# Tuning an antibody against a lipoprotein

A histidine lies at the heart of this site on the target, a lipoprotein, in a loop where it follows a lysine and an arginine. The binder was an antibody Fv, with residues numbered sequentially along each chain shown.

Target sequence: MKKFAVVLSVPLLLSACAYFQKNPDAGEPVTDTTTQRSVNDVVACLTQVATSHNAAFKSTAIPQGQMLDFGDSNIIKVRSDNGATTYRFYAGKRHVNNLWIETAGKTCAP

Starting design: VH: QVQLVESGGGLVQPGRSLRLSCAASGFTFSKYGMHWVRQVPGKGLEWVSGISNDGSIIVYADFVKGRFTIARDNAKNSLFLQMNSLRAEDTALYYCAKEPGFNRYSPEDGIVWGQGTTVTVSS VL: AIQMTQSPSSLSASVGDRVTITCRTSQTVRKYVNWYQQKPGKAPKLLIYDANKLQSGVPSRFSGSGYGTDFTLTISSLQPEDFATYFCQQDYTYPYAFGQGTKVEIK

Predicted starting complex, target first:
Amino acid sequence: MKKFAVVLSVPLLLSACAYFQKNPDAGEPVTDTTTQRSVNDVVACLTQVATSHNAAFKSTAIPQGQMLDFGDSNIIKVRSDNGATTYRFYAGKRHVNNLWIETAGKTCAP
Amino acid sequence: QVQLVESGGGLVQPGRSLRLSCAASGFTFSKYGMHWVRQVPGKGLEWVSGISNDGSIIVYADFVKGRFTIARDNAKNSLFLQMNSLRAEDTALYYCAKEPGFNRYSPEDGIVWGQGTTVTVSS
Amino acid sequence: AIQMTQSPSSLSASVGDRVTITCRTSQTVRKYVNWYQQKPGKAPKLLIYDANKLQSGVPSRFSGSGYGTDFTLTISSLQPEDFATYFCQQDYTYPYAFGQGTKVEIK
């Protein structure tokens, strides 16, 4: 784990964060909690919950975790942080078919 | 071609009940959320209620909660609004409306409204 | 609930005029405003969604703008078939809400 490898990772990290934070549709998170579940376990749980609602999401790697895109600017960010996992939901446009997303954290990130 | 046809409206006395129906065709009904919207003479458009594709999530406007029940039957491509304890202020043209698709990728993903069914509540 | 206030309530204009209708919301709805056209005896027809996106099949003389609380529908060159009432609507959060309408009369 050399100094130059860390430098290469930092520019990619900053680029990704800057892009997502500049998304004009992104707001403040409506859910911002932590869980002792791993990032992978949270994402696997969200996949099961989404499937039960006949829905899917796109997963994109972000620093220390994953960004889950449910469409219409509904975003969940799941990141490893100091031995726990942060869970942040950024609500976009609300539909009767996507309201389950607002409560998915109670199931998947207790 | 997406079509929504409302029925079940009529003239009723205050305190009585009506059941509105909406027959859907031209799209995969079970994929989309559905709504009731009413147009009140002189006041314009008011959202009434919505129901998710599988019926598991239901929302109501504050003014109708407790009196109206939204339901759907996906096997029959039908949406319903059971309206109990009707009041004069419920007099309106009631529209059935299809939610747009999540990403707007196909012709069936647009917002579509029916022509409405008239409910008149009068003593 | 989010209040939607349209301005003006009505207007008269000539064919070829530029018409501007505004919609103000009582709290932010980000980009999530739709504009509808309604002709007498007909259901509302979607013109603009997500503030500025033109619905398929709608003439390009219709355009929309805005973000947050202030939104505008513009008809760049009014045509005889544009005589109608226009509504803004937010679909950001429940309960969904509509503006009171703007009646456009062709002179």
């Amino acid at each position: 784990m050399k100094k130059f490898a860390v430098v290469l990772s930092v520019p990619l990290l900053l680029s990704a964060c800057a892009y997502f934070q500049k998304n004009p549709d992104a707001g403040e998170p409506v859910t911002d909690t932590t869980t002792q579940r791993s990032v992978n376990d949270v994402v696997a749980c969200l996949t099961q919950v989404a499937t039960s609602h006949n829905a899917a999401f796109k997963s994109t790697a972000i620093p220390q975790g994953q960004m889950l895109d449910f469409g219409d600017s509904n975003i969940i960010k799941v990141r490893s942080d100091n031995g726990a996992t942060t869970y942040r939901f950024y609500a976009g446009k609300r539909h009767v078919n996507n309201l389950w997303i607002e409560t998915a954290g109670k199931t998947c990130a207790p | 071609q997406v079509q929504l046809v409302e029925s079940g409206g009529g003239l009723v006395q205050p305190g009585r009940s009506l059941r509105l129906s909406c027959a859907a065709s031209g799209f995969t009904f079970s994929k989309y959320g559905m709504h009731w919207v009413r147009q009140v003479p002189g006041k314009g458009l008011e959202w009434v209620s919505g129901i998710s594709n599988d019926g598991s999530i239901i929302v109501y406007a504050d003014f109708v909660k407790g009196r109206f029940t939204i339901a759907r039957d996906n096997a029959k491509n039908s949406l319903f609004l059971q309206m109990n304890s009707l009041r004069a202020e419920d007099t309106a043209l009631y529209y059935c409306a299809k939610e747009p698709g999540f990403n707007r990728y196909s012709p069936e993903d647009g917002i579509v409204w029916g022509q409405g069914t008239t409910v008149t509540v009068s003593s | 609930a989010i209040q939607m206030t349209q301005s003006p309530s009505s207007l008269s204009a000539s064919v070829g005029d530029r018409v501007t209708i505004t919609c103000r919301t009582s709290q932010t709805v980000r980009k999530y405003v739709n504009w509808y056209q309604q002709k007498p005896g007909k259901a509302p027809k979607l013109l603009i969604y997500d503030a500025n996106k033109l619905q398929s099949g709608v003439p390009s003389r219709f355009s929309g703008s805005g973000y947050g609380t202030d939104f505008t529908l513009t008809i760049s060159s009014l045509q005889p078939e544009d005589f109608a009432t226009y509504f803004c609507q937010q679909d950001y959060t429940y309960p969904y809400a509509f503006g009171q309408g703007t009646k456009v009369e062709i002179k």

All structures and outcomes here were computed rather than measured. Each design was built from, and compared with, the best so far, called the reference.

## Design 1

Heavy I51Y changed a residue that grazed target V96, and heavy F102Q replaced a ring resting against target F70, G71, H95 and N98. The pair left predicted binding about unchanged, and the starting design remained the reference.

Heavy Y51 still grazed the valine, while heavy Q102 only brushed target F70, G71 and D72. The ring's packing may have been dispensable here.

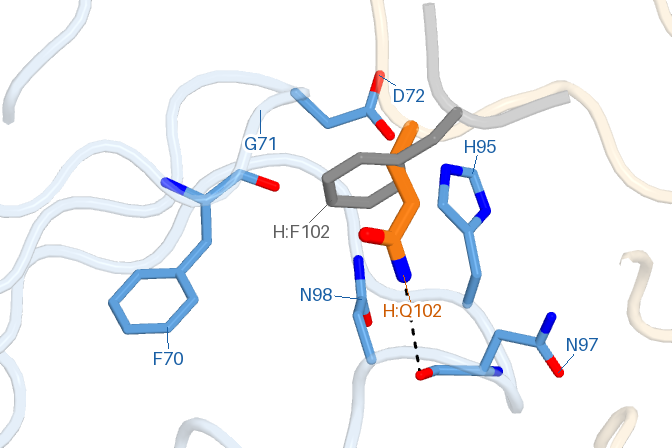
Heavy F102Q near target F70, G71 and H95, with the old side chain gray, the new one orange and target residues blue. Each close-up shows one of several predicted models, with close polar atoms joined by dashes; the description keeps to bonds found in a majority of the models.

## Design 2

The binder was altered by heavy Y32L, S52Q and F102L. The old residues had respectively brushed target N97, leaned on V96 and covered the patch around F70. Its predicted grip loosened, and the design was dropped.

No reliable pose emerged. Glutamine may have crowded the valine, but no substitution could be singled out.

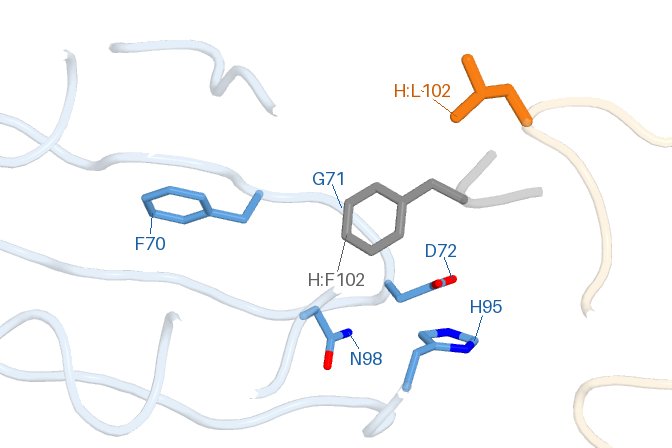
Heavy F102L laid onto the reference pose, near target F70, G71 and H95.

## Design 3

Heavy Y32W and G33I enlarged neighbors that lightly touched target N97 and, for the glycine, V96. The computed verdict was strongly unfavorable, so the reference stood.

The binder could not be placed with confidence. Possibly the glycine's position had no room for a branched side chain.

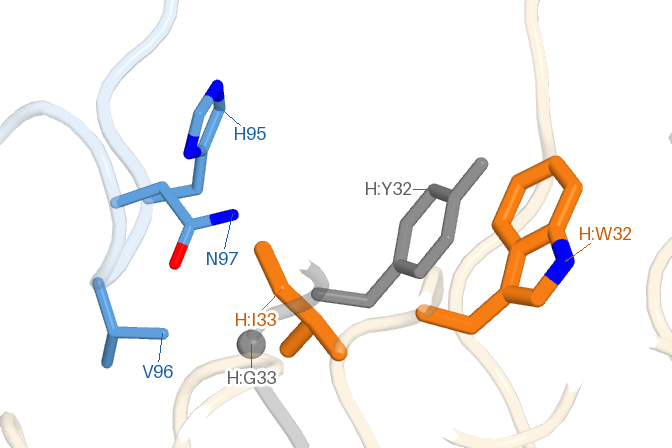
Heavy G33I and Y32W near target H95, V96 and N97.

## Design 4

Heavy D54N in CDR-H2 and P107S in CDR-H3 changed residues without lasting target contact. Together they boosted predicted binding, giving a new reference.

Neither new residue engaged the target steadily, although light Y32 gained packing against target G92. The contacts did not readily explain the improvement.

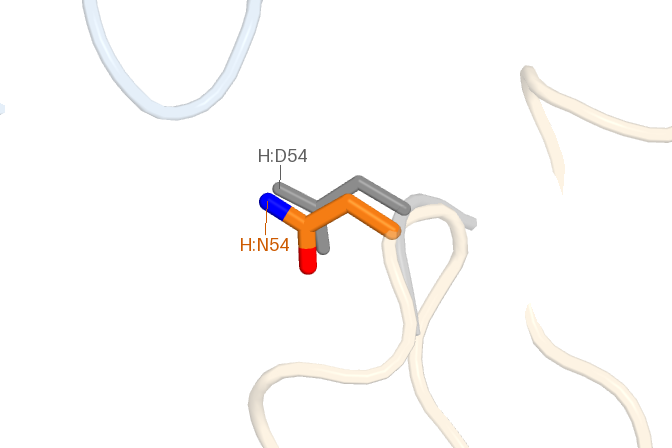
Heavy D54N, with no target residue close enough to draw.

## Design 5

Heavy N53Q lengthened a residue that lay against target N97 and hydrogen-bonded to it through its own backbone, while heavy R104I replaced an arginine skimming target D72. Modelled binding was essentially unchanged, and neither was kept.

Heavy Q53 added a hydrogen bond to target N97, and heavy I104 met target F70. Added contacts need not improve a design.

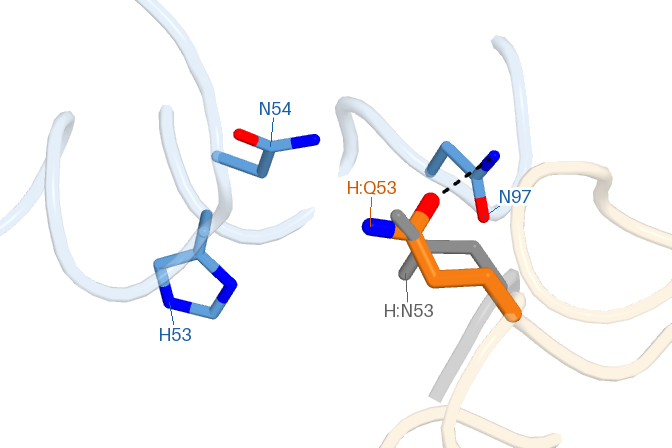
Heavy N53Q near target H53, N54 and N97.

## Design 6

The binder received light D91L and Y96F in CDR-L3. Both old residues had hydrogen-bonded to the backbone of target R94, and the aspartate had also pressed against target K93. The predicted grip stayed much the same, and the reference was retained.

Leucine preserved the aspartate's contacts, while phenylalanine traded the hydrogen bond for packing against target R94 and H95. That may have offset losses elsewhere around target V96 and L99.

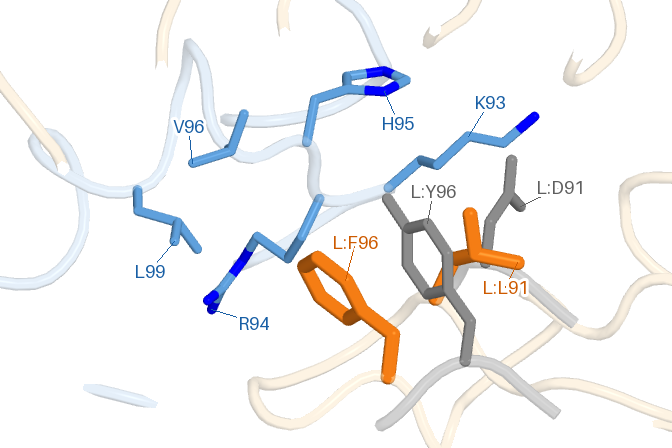
Light Y96F and D91L near target K93, R94 and H95.

## Design 7

Heavy P100H replaced a proline grazing target H95. Light Y32K removed a tyrosine that hydrogen-bonded to target S73 and lay against G92 and K93. The modelled verdict was sharply unfavorable, and both were discarded.

The pose was uncertain. A lysine beside target K93 could have been repelled, and losing proline might have reshaped CDR-H3.

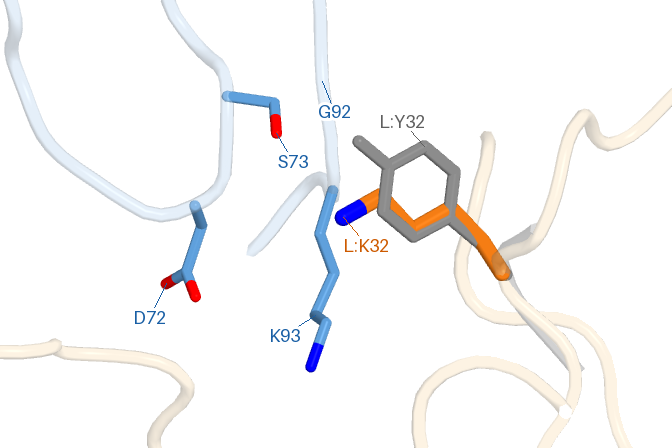
Light Y32K laid onto the reference pose, near target S73, G92 and K93.

## Design 8

Heavy S52I enlarged the serine against target V96, and light R30L removed an arginine bonded to the backbone of target A91. They greatly reduced predicted binding and were not kept.

No dependable pose showed why. As in design 2, a bulkier residue at heavy 52 may have fitted poorly, though the arginine's loss could also have mattered.

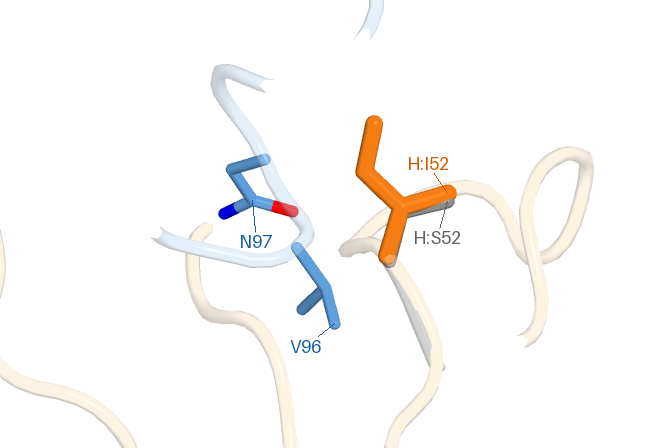
Heavy S52I laid onto the reference pose, near target V96 and N97.

## Design 9

Heavy I57V trimmed a side chain touching target L99 and W100, while light Y32Q replaced the tyrosine at target S73, G92 and K93. The pair weakened computed binding, leaving the reference in place.

The new contacts could not be trusted. Flexible glutamine was perhaps a poor substitute for the ring's flat surface.

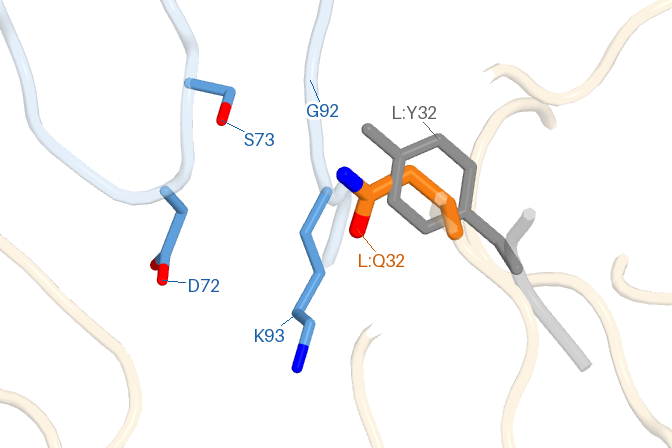
Light Y32Q near target S73, G92 and K93.

## Design 10

The binder was altered by heavy G33D and G101L. The first glycine had skimmed target V96 and N97, and the second had no regular contact. Its modelled grip slackened, so both glycines stayed.

The pose was again unresolved. Together with design 3, this hinted that heavy 33 needed to stay small, although it was never changed alone.

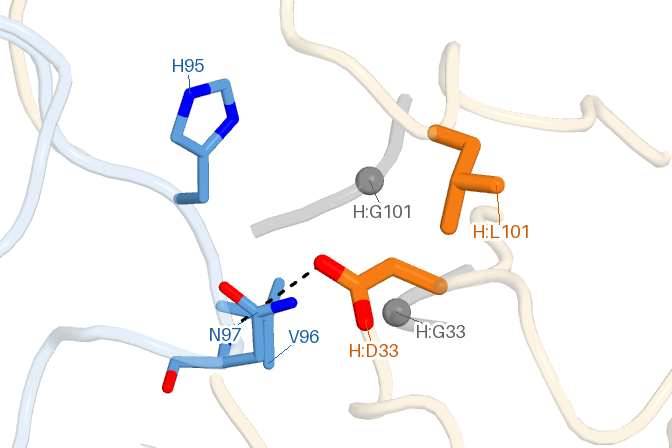
Heavy G33D and G101L near target H95, V96 and N97.

## Design 11

Light D91Y replaced the aspartate against target K93 and the R94 backbone, and light T93Y replaced a threonine brushing target R94. The predicted verdict was neutral, and the reference held.

Both tyrosines reproduced the old contacts. Light 91 probably tolerated the change because its hydrogen bond used the main chain.

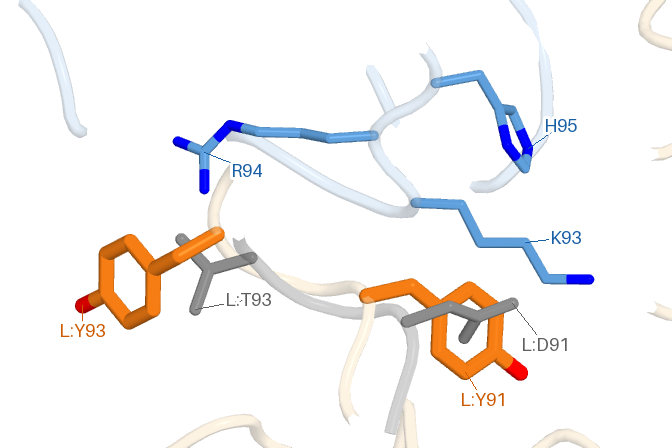
Light D91Y and T93Y near target K93, R94 and H95.

## Design 12

Heavy N53K changed the asparagine at target N97. Light Y94P removed a tyrosine that touched target H95, V96 and L99 and bonded to the valine's backbone. The pair boosted computed binding and was carried forward.

Heavy K53 kept the contacts with target N97 and also reached target N54, packing against it and hydrogen-bonding to its backbone. Light P94 settled against target R94 and H95. Lysine's reach or proline's rigidity may have helped.

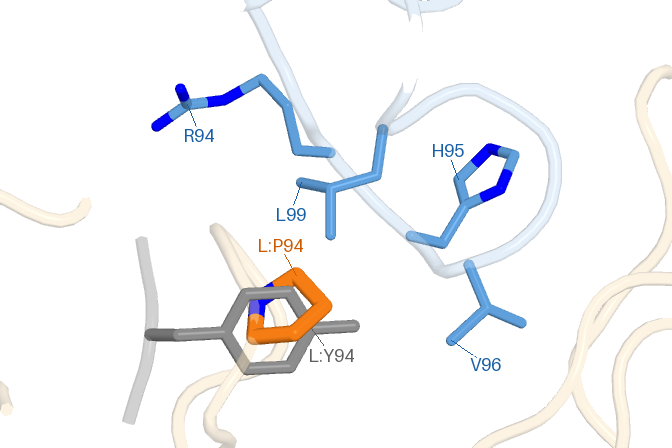
Light Y94P near target R94, H95, V96 and L99.

## Design 13

Heavy K53H replaced the lysine spanning target N54 and N97, and heavy I111M changed a residue with no stable target contact. They strengthened predicted binding, and this design became the reference.

Heavy H53 gave up target N54 but added a side-chain hydrogen bond to target N97. Either that bond or an indirect effect of methionine could have been responsible.

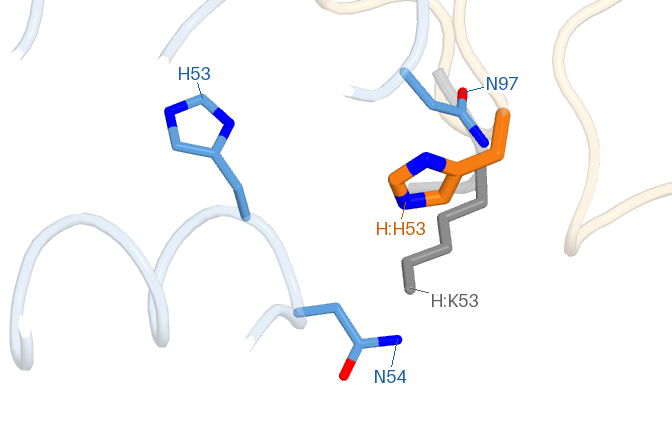
Heavy K53H near target H53, N54 and N97.

## Design 14

The binder took on heavy R104Y, heavy E108D and light Y32V. The arginine had touched target K58, the glutamate had grazed K93, and the tyrosine had held S73, G92 and K93. Its predicted grip loosened, and none was adopted.

Heavy Y104 lay against target F70 and G71, and heavy D108 formed a salt bridge with target K93. Light V32 retained only K93, so losing the tyrosine may have outweighed those gains.

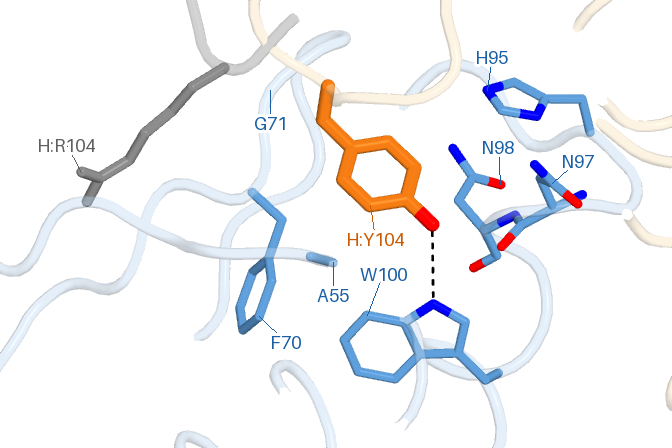
Heavy R104Y near target F70 and G71, with the old binder laid onto the new pose.

## Design 15

Heavy H53K, I57T and N103S changed the histidine at target N97, the isoleucine against target L99 and W100, and an asparagine brushing target D72. The computed verdict was favorable, and all three entered the reference.

Lysine regained target N54, threonine kept only target L99, and serine bonded to target D72 through both backbone and side chain. Heavy N54 now engaged target S52 and N54. Since lysine had already featured in an earlier reference, the new polar bonds were a plausible source of the gain, though no substitution was isolated.

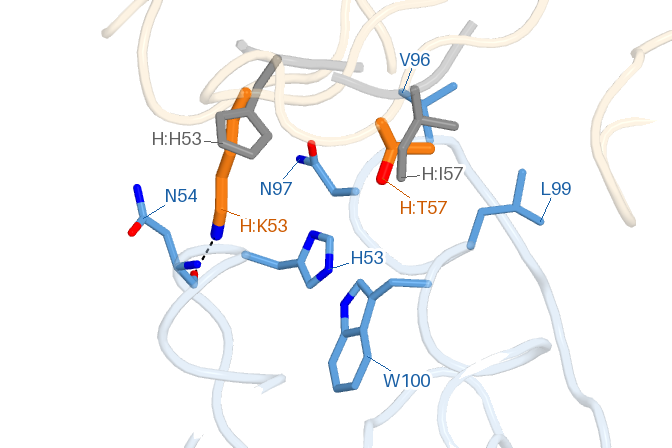
Heavy H53K and I57T near target N54, N97, L99 and W100.

## Design 16

Heavy K53Y replaced the lysine across target N54 and N97, while heavy N54S shortened the asparagine touching target N54 and the S52 backbone. They weakened modelled binding and were set aside.

Tyrosine kept target N97 and bonded to the target H53 backbone, but serine made no lasting contact, and heavy S56 lost target H53. Disruption of this CDR-H2 network likely contributed.

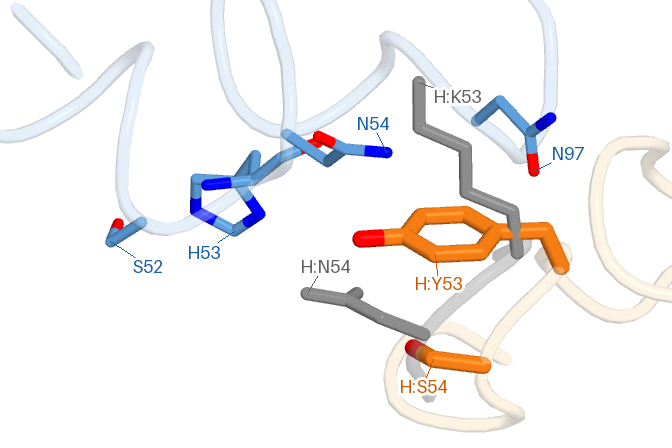
Heavy K53Y and N54S near target S52, H53, N54 and N97.

## Design 17

The binder was altered by light D91N and Y92F. The aspartate had formed a salt bridge with target K93, and the tyrosine had lain along target G92, K93 and R94. The expected grip stayed about as it was, and the reference remained.

Light N91 only brushed target K93 and R94, while light F92 still packed against both and kept the main-chain bond to R94. The salt bridge apparently contributed little.

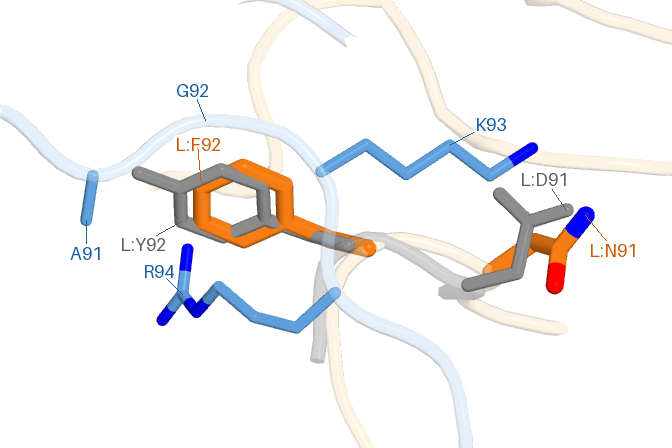
Light Y92F and D91N near target G92, K93 and R94.

## The resulting binder

Design 15 was the best overall, with a confidently modelled interface and far better predicted binding than the start. It carried heavy N53K, D54N, I57T, N103S, P107S and I111M, plus light Y94P.

Final design: VH: QVQLVESGGGLVQPGRSLRLSCAASGFTFSKYGMHWVRQVPGKGLEWVSGISKNGSTIVYADFVKGRFTIARDNAKNSLFLQMNSLRAEDTALYYCAKEPGFSRYSSEDGMVWGQGTTVTVSS VL: AIQMTQSPSSLSASVGDRVTITCRTSQTVRKYVNWYQQKPGKAPKLLIYDANKLQSGVPSRFSGSGYGTDFTLTISSLQPEDFATYFCQQDYTPPYAFGQGTKVEIK

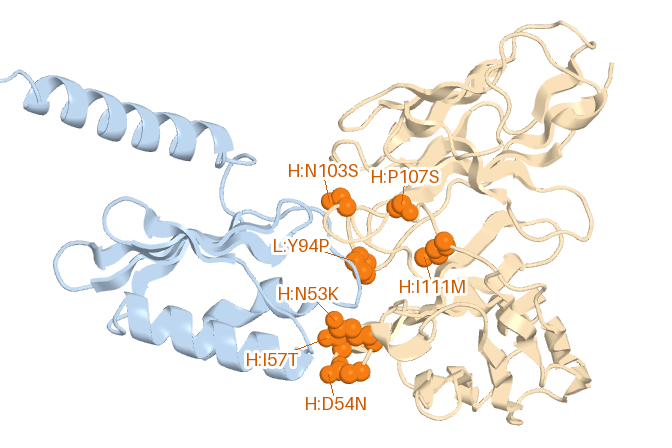
The final complex, with the target pale blue, the binder pale orange and side chains that differ from the start as orange spheres.

## What this target wants

The predictions favored enclosing the target loop from G92 to N97 with both chains. Heavy H35, S52, E99 and F102 gathered around target H95 and V96, while light 91 to 94 and 96 supplied packing and bonds to the R94 backbone. Rings suited light 92 and 96, proline fitted light 94, and light 91 accepted varied side chains.

At the edges, the models favored polar residues: lysine at heavy 53 (histidine also served), asparagine at heavy 54 and serine at heavy 56 facing target S52 to N54, and serine at heavy 103 facing target D72.

The predictions disfavored designs that enlarged heavy G33 or S52, replaced light Y32, or paired heavy K53Y with N54S. Because substitutions always came in groups, these preferences remain inferences.